# Mutations in a nanobody designed against a Coprobacillaceae HTH DtxR-type domain-containing protein

Target sequence: MNHEPIKMHQSSEDYLEAILMITKEKGTCRSVDVANKLGFRKSSVSVAMAKLAAEGFIEKKDSGELFLTEKGLAISTDILERHEFFMNWLMDMGVEESVAYEDACCMEHAMSADSFRKIKEFVKGK

Starting nanobody (VHH): QVKLQQSGGGLVQPGGSLRLSCAASESAFIDLSMGWYRQAPGNQRELVATISSLGKINYADSVKGRFTISRDNAKNTVYLQMNNLEPGDTAVYYCNLRVLLYDGKGADYWGQGTQVTVSS

Modelled complex:
């Protein structure tokens, strides 16, 4: 039986993280940027963006520009922090960069905020 | 958009000390490491030291015990304390920031370089 530990394939959190990273790098973010980052068709990304907007995580401007709401920014910031932490922790232990990236992508969705906080404190010496 | 602002460097006598610093303008990306490389005329750029965002350090054998790398994550700044400098340490020193871009690929940003000259 095939089992991938966390099949969070294209969760809302992945989209929100992508929007944050693209915005920070390019200054703006559009659906095409998200599609290019994630390797998806623009139509599929458009459907996902509409769902995220309906749930209050993003706003899509008339210009086509995507903005994170306060709710979306909080989630995306948390996920990016987790991604950075797990990737660096794995690499410091000797895990190869591309493997650490993929494993961190899975790990960043896997736990509660309280568990992540406690892991972070333990690893950083408290 | 990331800019690396280097400071420090200069001319010193053998046995002297210098401190280099380098500040990154922002770090919206996944920060993998910061570090220092150097390049003497006619030579390829070589690693001096790296430090990960969690504090794991690597040194080139040629500087181990004489150079100390540190970073201040709150300031996005990396430092290189260079003690007991030798003529062989003469080079242009480059600050490096390695990040993960939004497309999942690693990227390196470089400072403009600062000259360190060790001569009698």
């Amino acid at each position: 039986m095939n089992h991938e530990p966390i099949k969070m394939h294209q969760s809302s959190e992945d989209y929100l993280e992508a929007i944050l990273m693209i915005t920070k790098e390019k200054g703006t973010c559009r659906s095409v940027d998200v599609a290019n980052k994630l390797g998806f068709r623009k139509s599929s990304v458009s459907v996902a963006m509409a769902k995220l907007a309906a749930e209050g995580f993003i706003e899509k401007k008339d210009s086509g520009e995507l903005f994170l709401t306060e709710k979306g920014l909080a989630i995306s910031t948390d996920i990016l922090e987790r991604h950075e932490f797990f990737m660096n922790w794995l690499m410091d232990m000797g895990v190869e960069e591309s493997v650490a990236y993929e494993d961190a992508c899975c790990m960043e969705h896997a736990m509660s905020a309280d568990s992540f906080r406690k892991i972070k404190e333990f690893v950083k010496g408290k | 958009q990331v800019k690396l602002q280097q400071s420090g460097g200069g001319l010193v006598q053998p046995g002297g000390s210098l401190r280099l610093s380098c500040a990154a303008s922002e770090s919206a990306f996944i920060d993998l490491s910061m570090g220092w490389y150097r390049q003497a005329p006619g030579n390829q750029r070589e690693l001096v030291a790296t430090i990960s965002s969690l504090g794991k350090i690597n040194y080139a054998d040629s500087v181990k015990g004489r150079f100390t790398i540190s970073r201040d994550n709150a300031k996005n700044t990396v430092y290189l304390q260079m003690n007991n400098l030798e003529p062989g340490d003469t080079a242009v020193y480059y600050c490096n920031l390695r990040v993960l871009l939004y497309d999942g690929k690693g990227a390196d940003y470089w400072g403009q370089g600062t000259q360190v000259t060790v001569s009698s």

The site is helical and spans target residues L20–K26, K37, L80–D92, E97, Y101 and K124. Numbering is sequential along each chain and follows no antibody scheme. Binding has not been measured; all structures and outcomes are computational predictions. Each variant mutates the binder and is compared with the current lead, initially the starting nanobody.

## Y102R

Y102R likely disfavors complex formation strongly. In CDR3, the tyrosine rests against target M21, I22, E25, K26 and K37, and its backbone hydrogen-bonds to K37. With arginine, the binder cannot be placed reliably. A flexible cation is probably a poor substitute for a ring lying among nonpolar side chains and lysines.

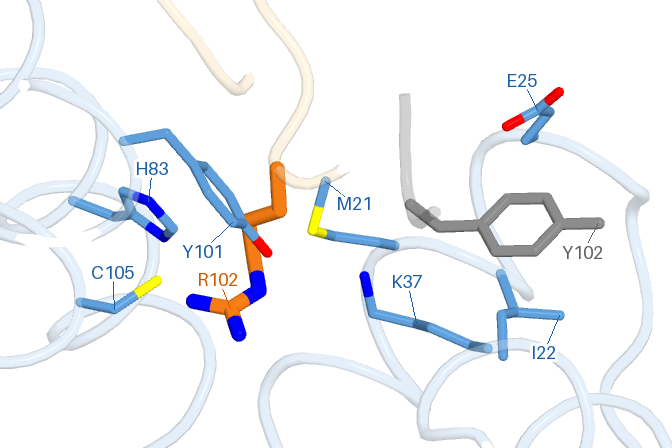
Y102R, laid onto the lead's pose, near target M21, I22, E25 and K37, with the old side chain gray, the new one orange and target residues blue. These views use one predicted model apiece and draw its polar contacts as dashes; a bond that most other predictions lack is treated as absent in the text.

## I30R

When I30R is introduced into the current lead, predicted binding is weakened. This CDR1 isoleucine lies against target L80, H83 and E84, whereas the arginine variant has no dependable binding mode. Although E84 offers an opposite charge, the position appears to need nonpolar packing.

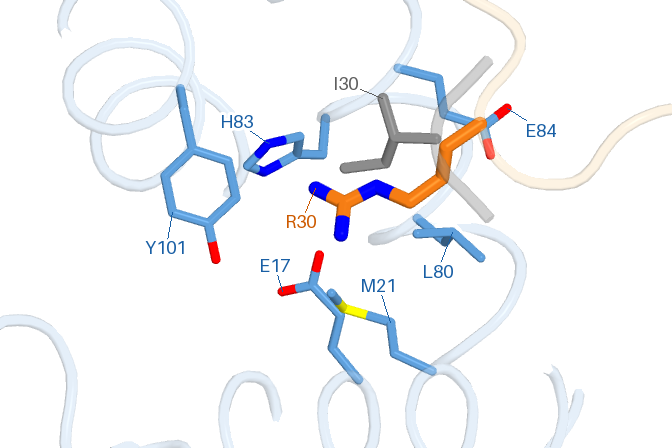
I30R near target M21, L80, H83 and E84.

## K56E

With K56E, computed affinity decreases relative to the current lead. The CDR2 lysine lies along target D92 and hydrogen-bonds to its backbone, while the glutamate variant docks uncertainly. Glutamate cannot donate that bond and probably repels the aspartate.

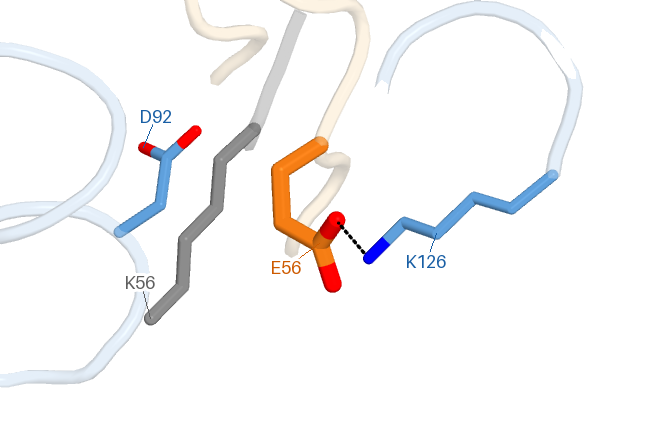
K56E near target D92 and K126.

## L54R

The L54R mutant has greatly diminished predicted binding. The CDR2 leucine sits against target F85, N88 and W89, and no reliable complex emerges with arginine. Desolvating a charge on this largely aromatic patch is likely costly.

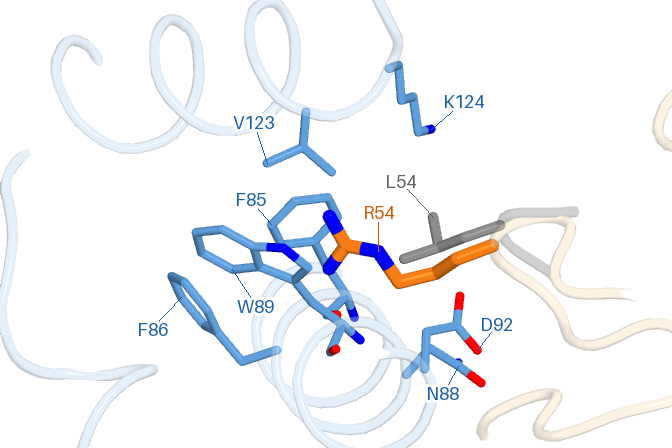
L54R, laid onto the lead's pose, near target F85, N88 and W89.

## F29N

Modelled binding under F29N is greatly improved. In CDR1, phenylalanine contacts only target E25. Asparagine settles against target M21, K24 and L80 and hydrogen-bonds to E25 and the M21 backbone, although binder A28 loses contact with K24. The small amide seems to fit closer to the helix and to satisfy polar groups that a phenyl ring cannot. This variant becomes the current lead.

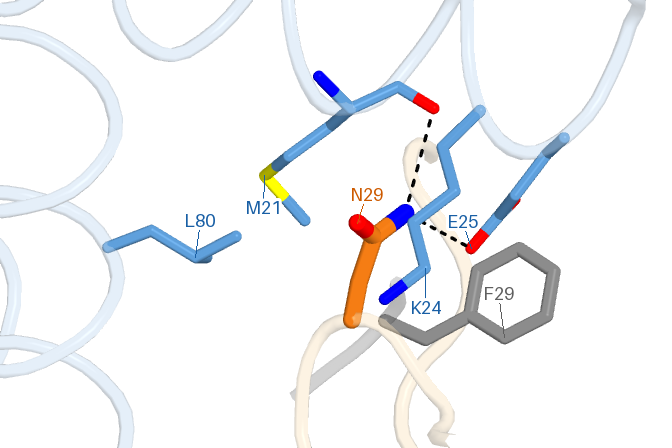
F29N near target M21, K24, E25 and L80.

## Y102F

Relative to the current lead, Y102F is predicted to bind far worse. The ring keeps target M21 and K37 but exchanges I22, E25 and K26 for E17 and L38. Its backbone now hydrogen-bonds to target Y101 instead of E25 and K37, and binder N29 loses its hydrogen bonds and its K24 contact. The tyrosine hydroxyl may help position the ring, although no hydrogen bond of its own is evident.

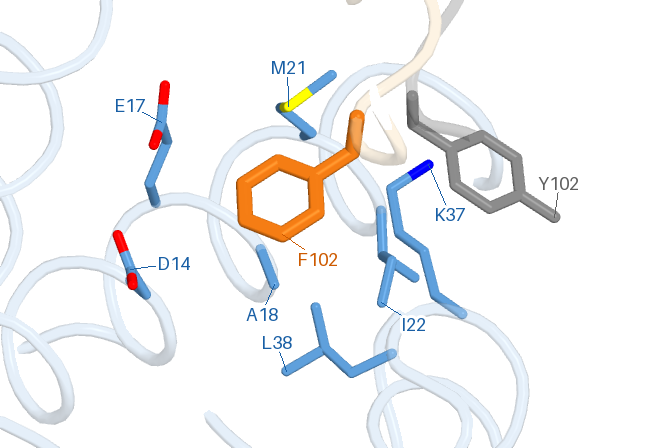
Y102F near target E17, M21, I22, K37 and L38.

## L54F

L54F likely disfavors complex formation. Phenylalanine retains the leucine's contacts with target F85, N88 and W89 and also reaches D92, V123 and K124. The contacts alone do not explain the loss, but they show that touching more of the target need not mean a better fit.

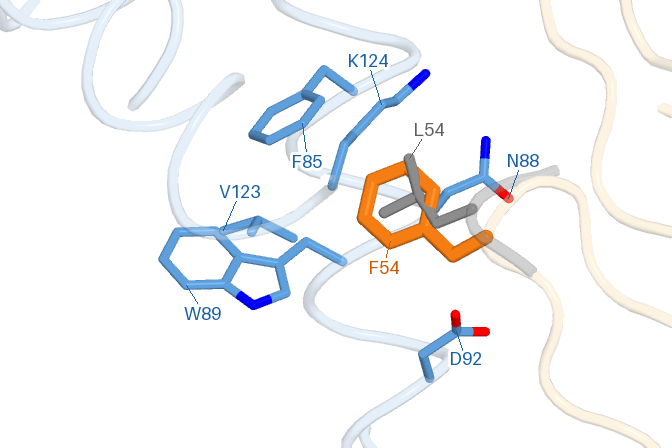
L54F near target F85, N88, W89, D92, V123 and K124.

## S53Y

Introducing S53Y greatly improves predicted binding. The CDR2 serine hydrogen-bonds to target N88, whereas tyrosine lies across E84 and N88 and hydrogen-bonds to E84. Binder I30 gains contact with target M21, and binder Y102 loses its backbone bond to K37. Tyrosine probably helps by covering more of the helix while still offering a hydrogen-bond donor. The current lead now carries F29N and S53Y.

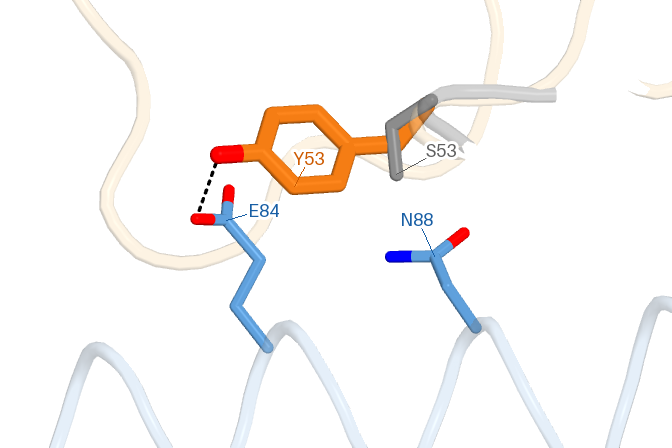
S53Y near target E84 and N88.

## I30N

With I30N, computed affinity falls sharply below that of the current lead. Isoleucine now contacts target M21, L80, H83 and E84, and replacing it leaves the binder without a well-defined placement. Asparagine is similar in size, which suggests that this position depends on hydrophobic character.

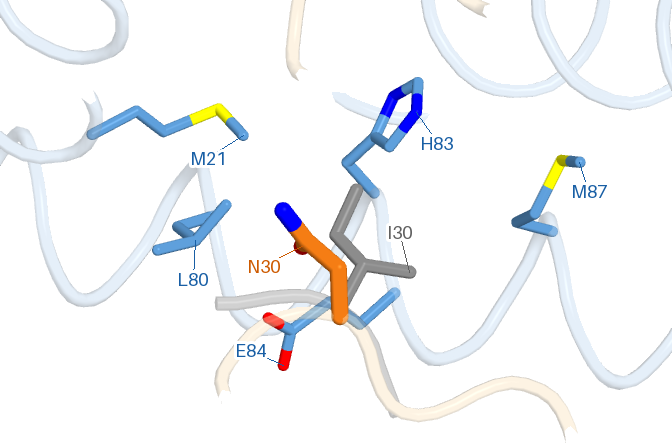
I30N near target M21, L80, H83 and E84.

## L100I

The L100I mutant shows greatly diminished modelled binding. In CDR3, leucine rests against target M87, E97 and Y101. With isoleucine, the binder adopts a different pose, in which this residue contacts target M87 and M91 and its backbone hydrogen-bonds to N88. The isomers are similarly hydrophobic, so branching nearer the backbone may disturb the loop or its fit.

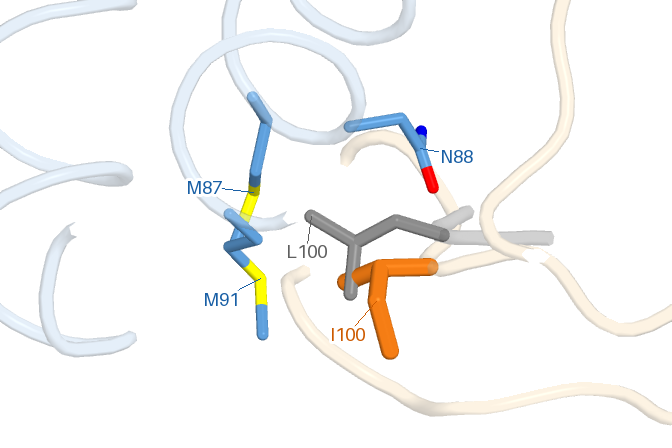
L100I near target M87, N88 and M91, with the previous binder laid onto the new pose.

## L54H

Predicted binding under L54H is severely impaired. Histidine keeps the contacts with target F85, N88 and W89 and adds hydrogen bonds to the backbones of F85 and W89. These may not repay the cost of burying a polar ring. Together, the arginine, phenylalanine and histidine results suggest a preference for a compact aliphatic side chain.

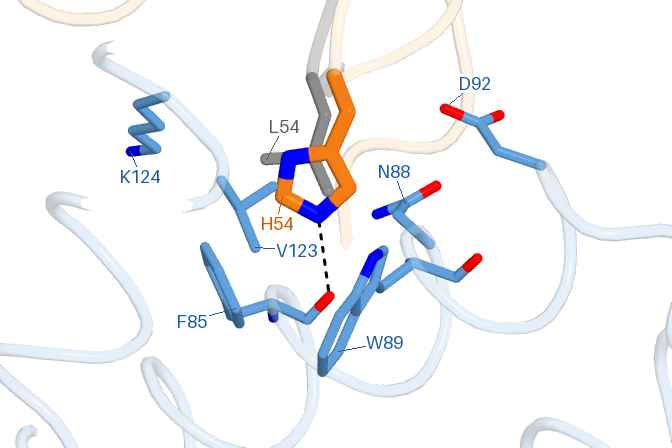
L54H near target F85, N88 and W89.

## I30V

Relative to the current lead, I30V is expected to bind worse. Valine retains contact with target E84 but loses M21, L80 and H83. It is nonpolar and branched like isoleucine, so the missing carbon probably leaves it too short to fill the space.

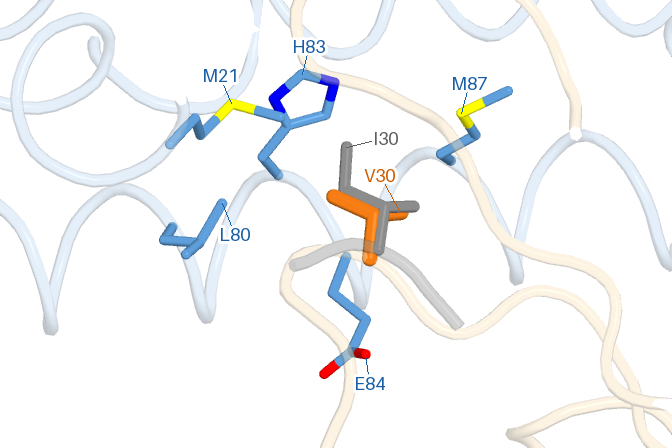
I30V near target M21, L80, H83 and E84.

## N29W

N29W likely disfavors complex formation to a large degree. Tryptophan contacts only target E25, giving up the asparagine's hydrogen bonds and its packing with M21, K24 and L80. Binder I30 loses target M21, the backbone bond of binder Y102 moves from E25 to K37, and binder D31 approaches the like-charged target E84. Binder A28 also regains target K24, so the interface resembles the starting one, suggesting that a bulky ring keeps CDR1 from seating closely.

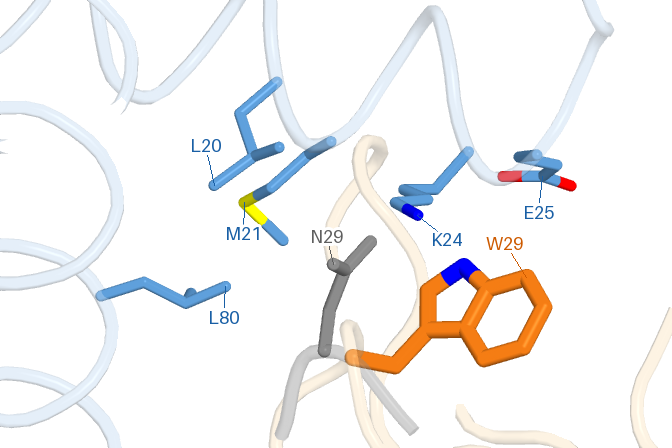
N29W near target M21, K24, E25 and L80.

## R98E

When R98E is introduced into the current lead, predicted binding is greatly weakened. The CDR3 arginine forms a salt bridge with target E97, and the glutamate variant yields no trustworthy docking. Reversing the charge presumably turns attraction into repulsion.

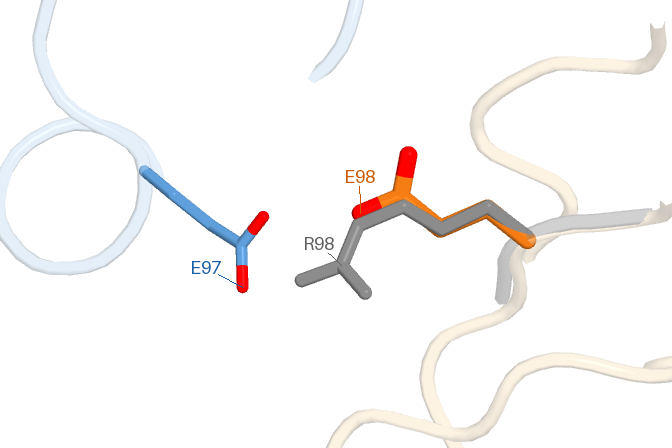
R98E, laid onto the lead's pose, near target E97.

## L32S

With L32S, computed affinity drops far below that of the current lead. The CDR1 leucine leans on target M87, and with serine the binder's placement becomes uncertain. Serine is probably too small and polar to cover the methionine.

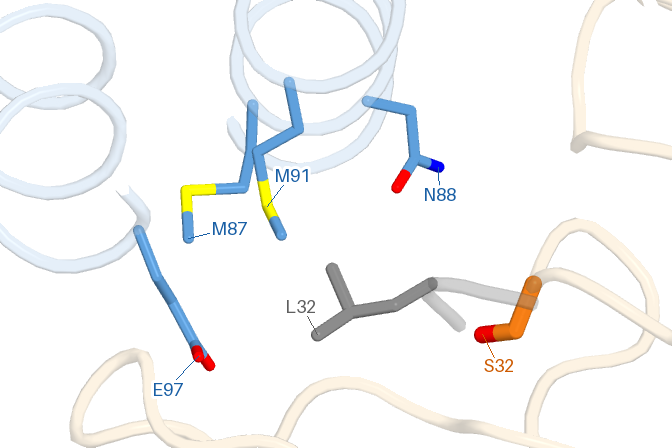
L32S near target M87, N88 and M91.

## N29F

The N29F mutant, which restores the starting residue while keeping Y53, has greatly diminished predicted binding. Phenylalanine only grazes target M21, L80 and E84 and makes none of the asparagine's hydrogen bonds. Binder A28 gains contact with target L20 and K24, while binder Y102 loses its backbone bond to E25. The advantage of asparagine thus appears to hold with either serine or tyrosine at position 53.

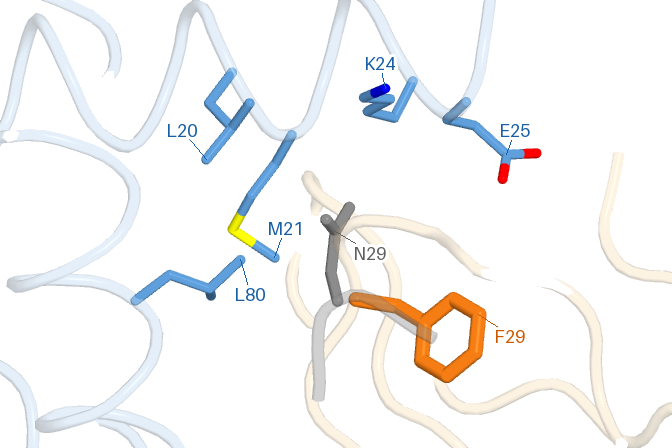
N29F near target M21, K24, E25 and L80.

## Y53A

Modelled binding under Y53A is severely impaired. Alanine loses the packing and hydrogen bond with target E84 and only brushes N88. Binder N29 also loses its bond to target E25 and its contact with L80, and binder I30 loses M21. The tyrosine therefore seems to help hold CDR1 in place as well as making its own contacts.

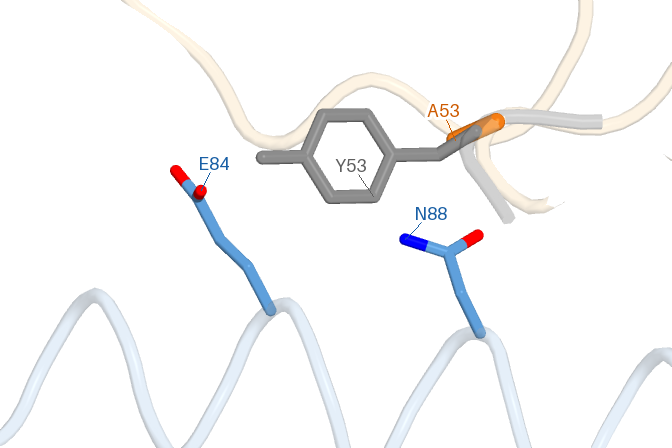
Y53A near target E84 and N88.

## Final design

The best design carries F29N and S53Y. It is predicted to bind far better than the starting nanobody, and its interface is modelled with confidence.

Final sequence: QVKLQQSGGGLVQPGGSLRLSCAASESANIDLSMGWYRQAPGNQRELVATISYLGKINYADSVKGRFTISRDNAKNTVYLQMNNLEPGDTAVYYCNLRVLLYDGKGADYWGQGTQVTVSS

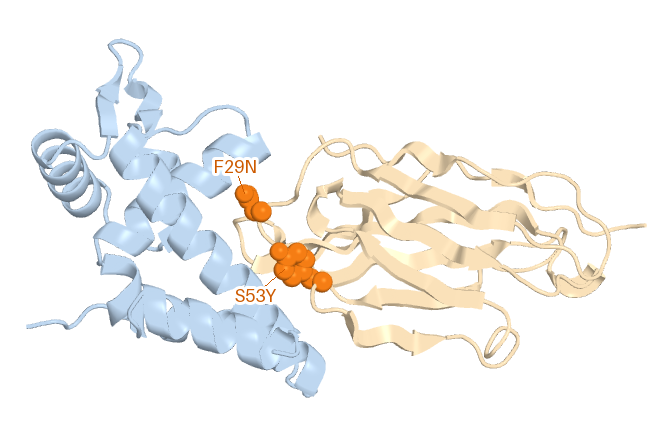
The final complex, with the target pale blue, the binder pale orange and the side chains that differ from the start as orange spheres.

## What the target wants from a binder

The predictions favor a nonpolar core of precisely shaped side chains. Binder I30 fits against target M21, L80, H83 and E84, binder L32 and L100 cover target M87, and binder L54 meets target F85 and W89. No replacement tried at these positions matches the original, even the conservative I30V and L100I.

Around this core, the predictions favor residues that combine packing with hydrogen bonding. These are a small amide at binder position 29, facing target M21 and E25, and tyrosines at 53, across target E84 and N88, and at 102, against target M21, I22, E25, K26 and K37. Basic residues at binder positions 56 and 98 complement target D92 and E97.

The substitutions to avoid, according to the predictions, are bulky rings at 29, polar or charged residues in the core, a small side chain at 53, phenylalanine or arginine at 102, and acidic residues at 56 or 98.